A single proline marked this binding site, sitting in a short loop between two strands of our target, a polymer-forming cytoskeletal protein. Our binder was a 74-residue miniprotein.

The target sequence was: MGKRTDFSKFDKIETVLQPGTVLDGTLKFKKPLKIRGNFSGEIDSEAVLYVDEGAEIKADINARIVIISGRVTGNVTASERIEILSGGKVRGDLIASKVRIADEVEFSGQCRMIKDPETLDIFSAGVDKLKEIARSI

The starting binder was: GLKLIFKDENGKEIEAIRPDDENISEKELEDKLKKFVKNKVKVNSSFTLIFKLGSKKYELTVEEDGSVKVRELN

The two are predicted to dock like this:
Amino acid sequence: MGKRTDFSKFDKIETVLQPGTVLDGTLKFKKPLKIRGNFSGEIDSEAVLYVDEGAEIKADINARIVIISGRVTGNVTASERIEILSGGKVRGDLIASKVRIADEVEFSGQCRMIKDPETLDIFSAGVDKLKEIARSI
Amino acid sequence: GLKLIFKDENGKEIEAIRPDDENISEKELEDKLKKFVKNKVKVNSSFTLIFKLGSKKYELTVEEDGSVKVRELN
Repeated sequence: MGKRTDFSKFDKIETVLQPGTVLDGTLKFKKPLKIRGNFSGEIDSEAVLYVDEGAEIKADINARIVIISGRVTGNVTASERIEILSGGKVRGDLIASKVRIADEVEFSGQCRMIKDPETLDIFSAGVDKLKEIARSI
Repeated sequence: GLKLIFKDENGKEIEAIRPDDENISEKELEDKLKKFVKNKVKVNSSFTLIFKLGSKKYELTVEEDGSVKVRELN
């Protein structure tokens, strides 16, 4: 009875790098991709990146949406959204139009929220960034 | 540098390509990457990995059907 047949499962379209992989390089993709293993280097996409529980990423990440349940060391830039789910661990800066951080997350770095290239959204910025912006105004 | 290691469920190393493997032939590299994709990637769409082995730079392309192409870059 653990099977599901709803339409959302018909659209499960992510490519998956399975546990036990260790890769280093520049990864590029245009459709959803999930990492369950280890990766280092650079990630460049216009799609959704999932960093699953147990994954370890040491990379600068650029994507449209980044959803993190594993460990990321490096800067994460998303043109739309970053979500760090419970158990996620991130060390580095976050830049996105929206940033959501769940309970029981380990985050060390600064956070800058940008809705479009012409505006700076300081709503989710880290403490140091907020102090810097306040002084410049 | 490429480091490609995949392991079984017990953590034992099954296959590896290391950053200093610059003497590997393109055919052997392609064969190892085909094994990697077959065993460790659920392919749903194409993706590219650009990596180095020593002084040589390569492009791995994985197509939607799981086929693998490797070419040396300048």

All structures and outcomes were computed, not measured, so any gain, loss or preservation of binding was a computational prediction. Numbered positions refer to the binder, and residues named like P19 belong to the target.

We began with I to A at position 5, in the first strand, and K to G at position 40, in the helix. Our calculations indicated that the pair favored complex formation. Alanine made a backbone hydrogen bond with V22, which isoleucine had only grazed. Glycine gave up lysine's contacts with P19 and T21 but kept the backbone bond to Q18. Smaller side chains may have let the backbones approach, and this variant became the running best.

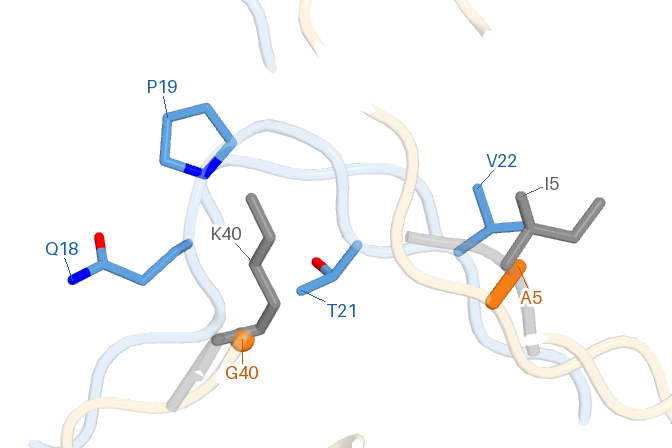
Positions 5 (I to A) and 40 (K to G) near Q18, P19, T21 and V22, with old side chains gray, new ones orange and target residues blue. In every panel, a dashed line is a polar contact in that particular model; the discussion ignores those that don't recur across predictions.

Next came N to S at loop position 44 and T to I at position 48, in the third strand. The predicted consequence was preserved binding. Serine hydrogen-bonded to the backbone of E14 instead of K12, while position 48 still paired with K28 through its backbone, something either residue could do. The running best stayed.

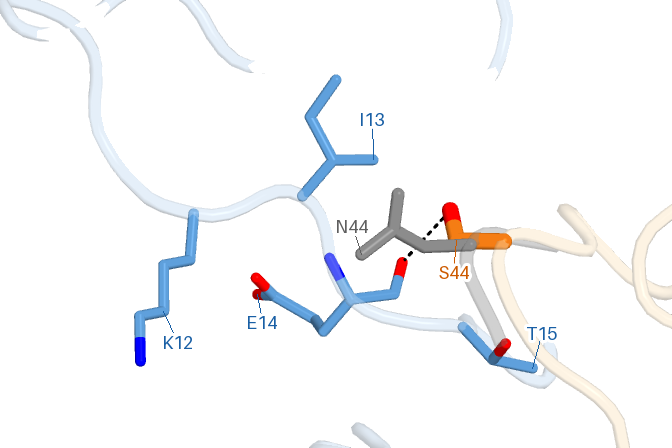
N to S at position 44, beside K12, I13, E14 and T15.

Carrying K to Y at position 3, A to Y at 5, F to L at 36 and V to W at 41, the binder was predicted to bind far more weakly than the running best. Tryptophan reached beyond L17 to T15, L23, L27 and L33. But the first strand lost its backbone bond to D24, and the helix leucine scarcely reached L23, where phenylalanine had rested. Broader contact at one spot evidently did not compensate.

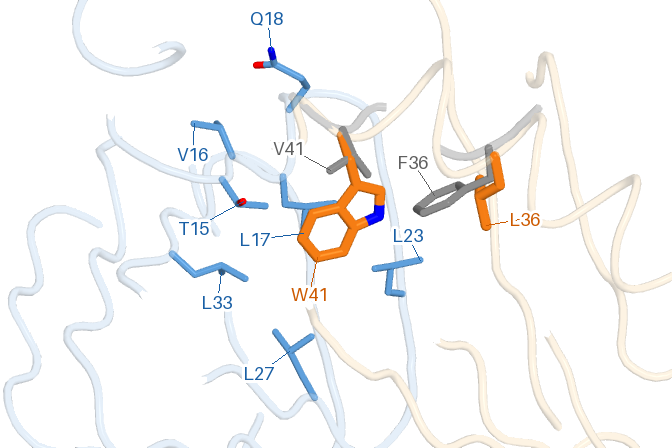
V to W at position 41 and F to L at 36, with T15, L17, L23, L27 and L33.

F to A at position 6 and E to I at 13, together with N to S at 44 and T to I at 48, strengthened predicted binding. Serine now bonded to the backbone of I13, and position 49 picked up L23, although position 4 lost L23 and position 7 its backbone bond to G20. Neither new residue at 6 or 13 touched the target steadily, so the contacts offered no clear explanation. All four substitutions were carried forward.

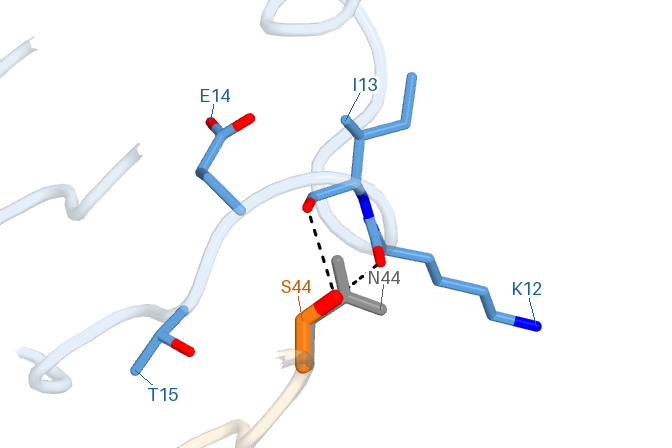
N to S at position 44, next to the target's K12 through T15.

We then examined G to A at position 40, V to N at 41, S to F at 46 and F to I at 47. Our calculations indicated that these strongly disfavored the complex. The backbone bond to Q18 vanished, and polar asparagine abandoned the hydrophobic contact with L17. In the third strand, isoleucine only skimmed the surface that phenylalanine had covered across T15, L27, F29 and L33.

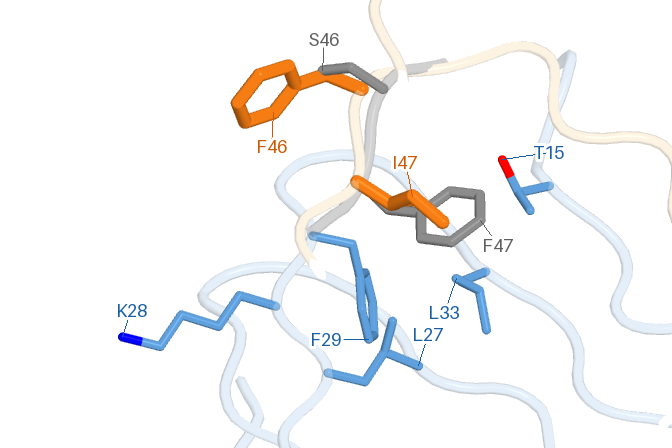
F to I at position 47 and S to F at 46, near T15, L27, F29 and L33.

For V to G at position 41 and S to T at 45, both in the loop, the predicted consequence was greatly weakened binding, with no reliable placement on the target. Glycine removed the side chain that had met L17 and probably loosened the loop. Threonine may also have crowded the approach to T15 and K31.

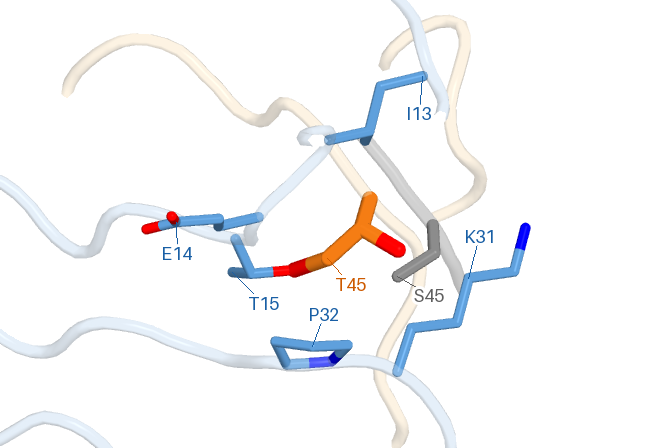
S to T at position 45, among E14, T15, K31 and P32.

With A to S at position 5, V to M at 41, F to I at 47 and I to Y at 50, the modelled interaction was weaker than that of the running best. Methionine still met L17, and tyrosine added packing against T26 and K28. However, serine lost the packing on V22, isoleucine lost T15 and L33, and the backbone bond to D24 disappeared.

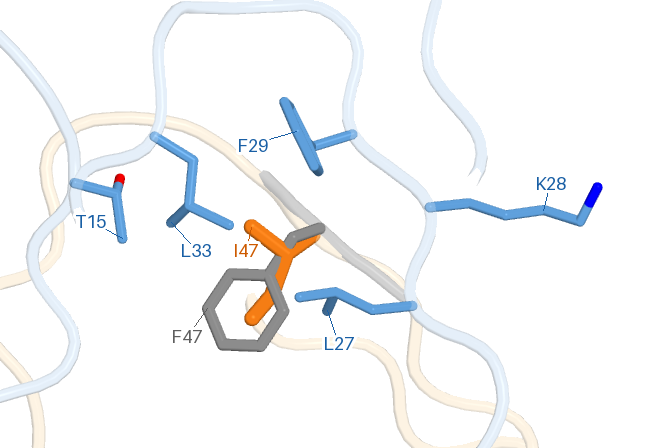
F to I at position 47, facing T15, L27, F29 and L33.

A to V at position 6, K to Y at 7, S to V at 44 and F to K at 47 sharply weakened predicted binding and left the docking uncertain. Lysine put a charge where an aromatic ring had covered hydrophobic L27, F29 and L33, a likely cost. Valine also lacked the hydroxyl that had bonded to the backbone of I13.

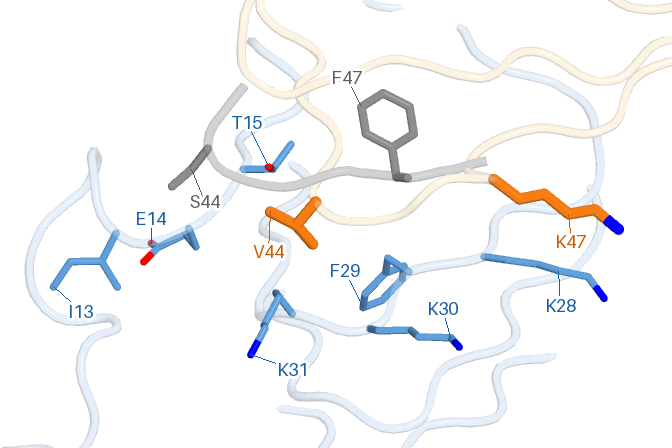
S to V at position 44 and F to K at 47, overlaid on the earlier pose near I13, T15 and F29.

The next variant combined A to S at position 5, S to D at 25, K to N at 42 and I to T at 48. The calculations indicated that it disfavored complex formation. In the loop, asparagine kept the V16 backbone bond and added a hydrogen bond to Q18. Position 48 still paired with K28, and 25 stayed clear of the target. Serine again lost the packing on V22, a possible but incomplete explanation.

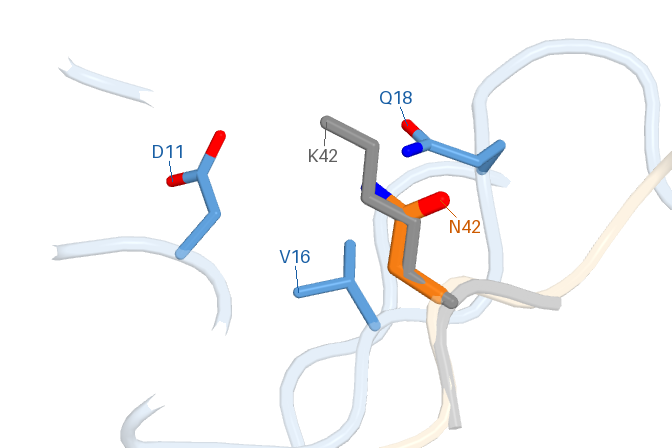
K to N at position 42, near D11, V16 and Q18.

For A to I at position 5, G to M at 40, S to Y at 44 and F to N at 51, the computed consequence was far weaker binding, without a dependable bound arrangement. Larger side chains arrived where the binder had closely approached V22, Q18 and I13, so crowding was plausible. Position 51 had hardly touched the target.

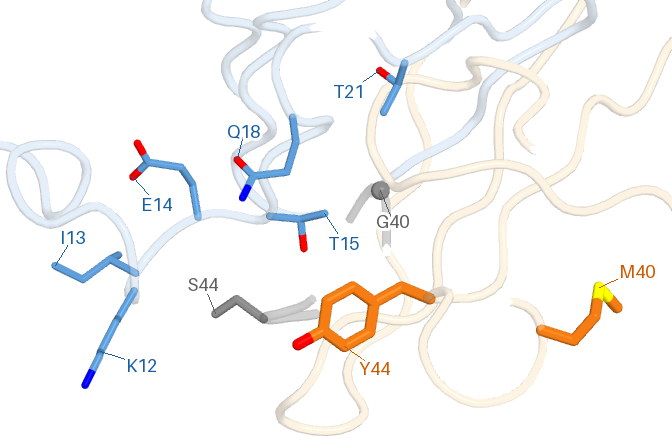
S to Y at position 44 and G to M at 40, superimposed on the earlier pose near I13, T15, Q18 and T21.

Carrying L to W at position 2, near the N-terminus, and K to F at 42, the binder formed a much weaker predicted interaction. Tryptophan merely brushed V22. Phenylalanine lost lysine's backbone bond to V16 and packing on Q18, and neighboring loop contacts with L17, I13 and T15 went too. That spread suggested a displaced loop, which a new salt bridge from position 64 to K31 did not offset.

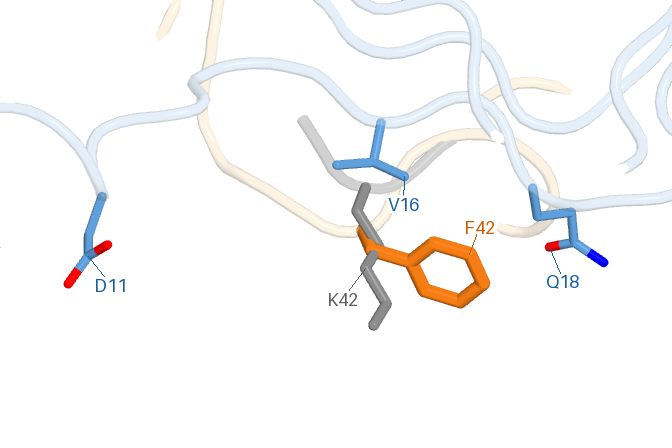
K to F at position 42, beside D11, V16 and Q18.

F to S at position 36, S to F at 45, I to R at 50 and F to P at 51 greatly weakened predicted binding, and no convincing complex emerged. Serine removed the ring that had rested on L23. Proline, lacking a backbone NH, may have distorted the third strand right beside its pairing with T26.

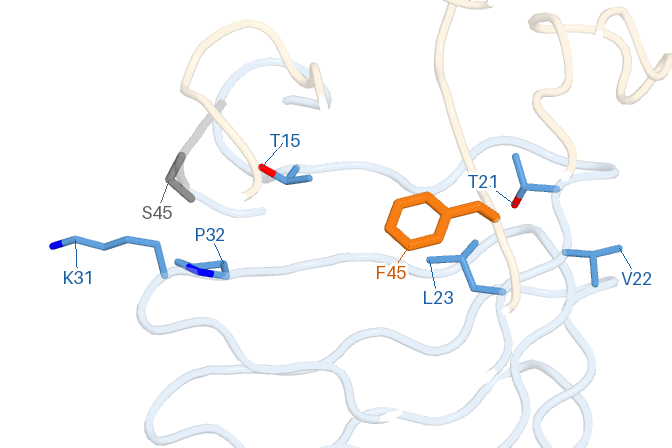
S to F at position 45, placed on the earlier pose near T15, K31 and P32.

We turned to A to L at position 5 and L to E at 49. Our calculations indicated that they strongly disfavored the complex, whose geometry became uncertain. The original leucine at 49 had lain against L23, G25 and L27, a nonpolar patch where burying a carboxylate should be costly. The larger residue at 5 may also have hindered pairing with V22.

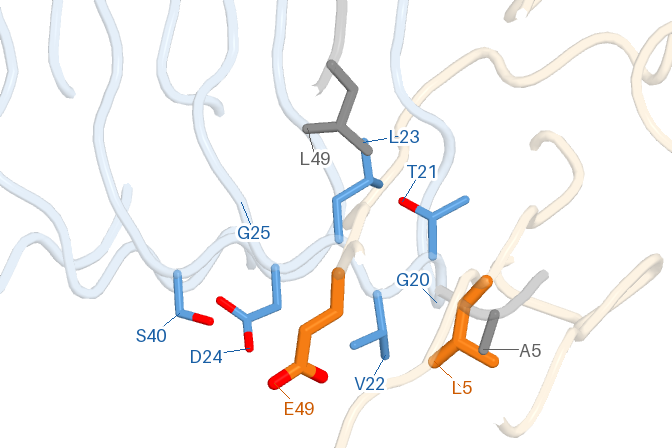
L to E at position 49 and A to L at 5, laid over the earlier pose near V22, L23 and G25.

For G to L at position 40, K to E at 42, S to Y at 45 and I to S at 48, the expected consequence was weakened binding. All four kept their backbone bonds, while leucine added contact with T21, glutamate a hydrogen bond to Q18, and tyrosine packing on E14 and P32. Position 44 lost its bond to I13 and 42 its packing on Q18, but the contacts did not clearly explain the decline.

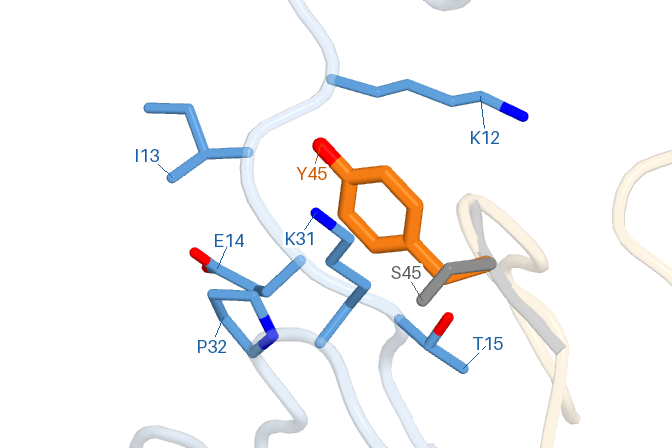
S to Y at position 45, with E14, T15, K31 and P32.

With L to E at position 2, F to Q at 36, G to K at 40 and K to H at 42, the predicted interaction fell far below that of the running best. The backbone bonds to Q18 and V16 survived. But polar glutamine lost the contact with L23, and the first strand let go of D24 and G20, suggesting that this side of the interface had loosened.

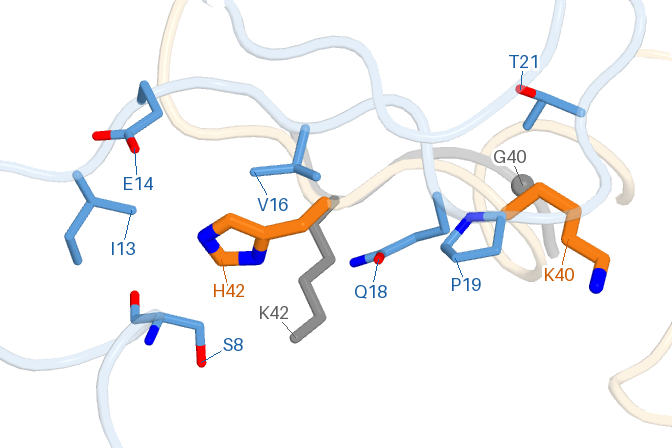
K to H at position 42 and G to K at 40, near V16, Q18, P19 and T21.

L to P at position 2, D to E at 20, R to K at 71 and E to R at 72 strengthened predicted binding. Proline only grazed V22, and the others, in a loop and the last strand, made no lasting target contact. Position 4 regained L23, but it had also done so in several variants that fared worse, leaving the gain unexplained. These substitutions were kept.

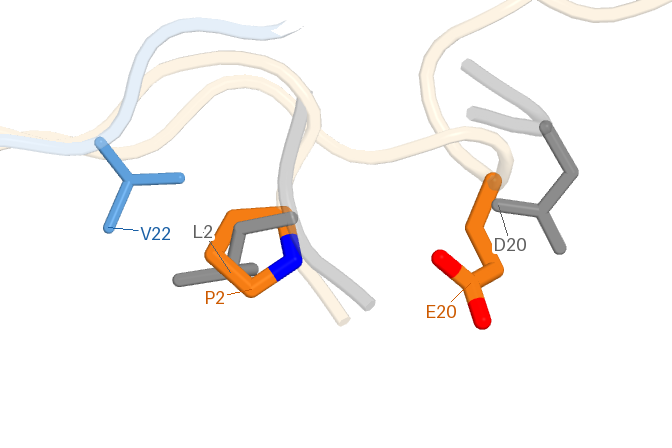
L to P at position 2 and D to E at 20, shown with V22.

That variant was the best overall, with a confidently modelled interface and far better predicted binding than the start.

Its sequence was: GPKLAAKDENGKIIEAIRPEDENISEKELEDKLKKFVKNGVKVSSSFILIFKLGSKKYELTVEEDGSVKVKRLN

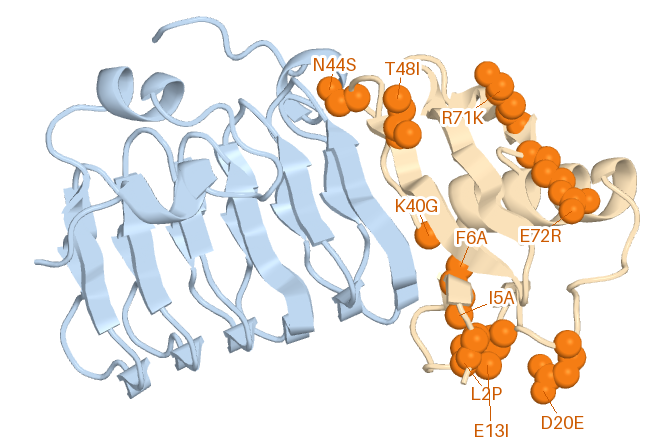
The final complex, with the target pale blue, the binder pale orange and side chains that differ from the start as orange spheres.

Taken together, the predictions favored a binder that paired with the target's backbone and covered the hydrophobic surface alongside. Positions 3 and 5 paired with D24 and V22, positions 40 and 42 with Q18 and V16, and positions 48 and 50 with K28 and T26, while serines at 44 and 45 held T15 through their backbones. The favored side chains were small at 5 and 40, alanine and glycine, with lysine at 42 and another at 3 forming a salt bridge to D24. The hydrophobic cover came from phenylalanine at 36 on L23, valine at 41 on L17, phenylalanine at 47 on L27 and F29, and leucine at 49 on L23, G25 and L27.

The predictions argued against polar or charged residues at those hydrophobic positions, against shrinking either phenylalanine, and against bulk at 5, 40, 44 or 45. Because substitutions always came in groups, these preferences remained inferences, but added side-chain contacts repeatedly failed to rescue variants that had lost backbone pairing.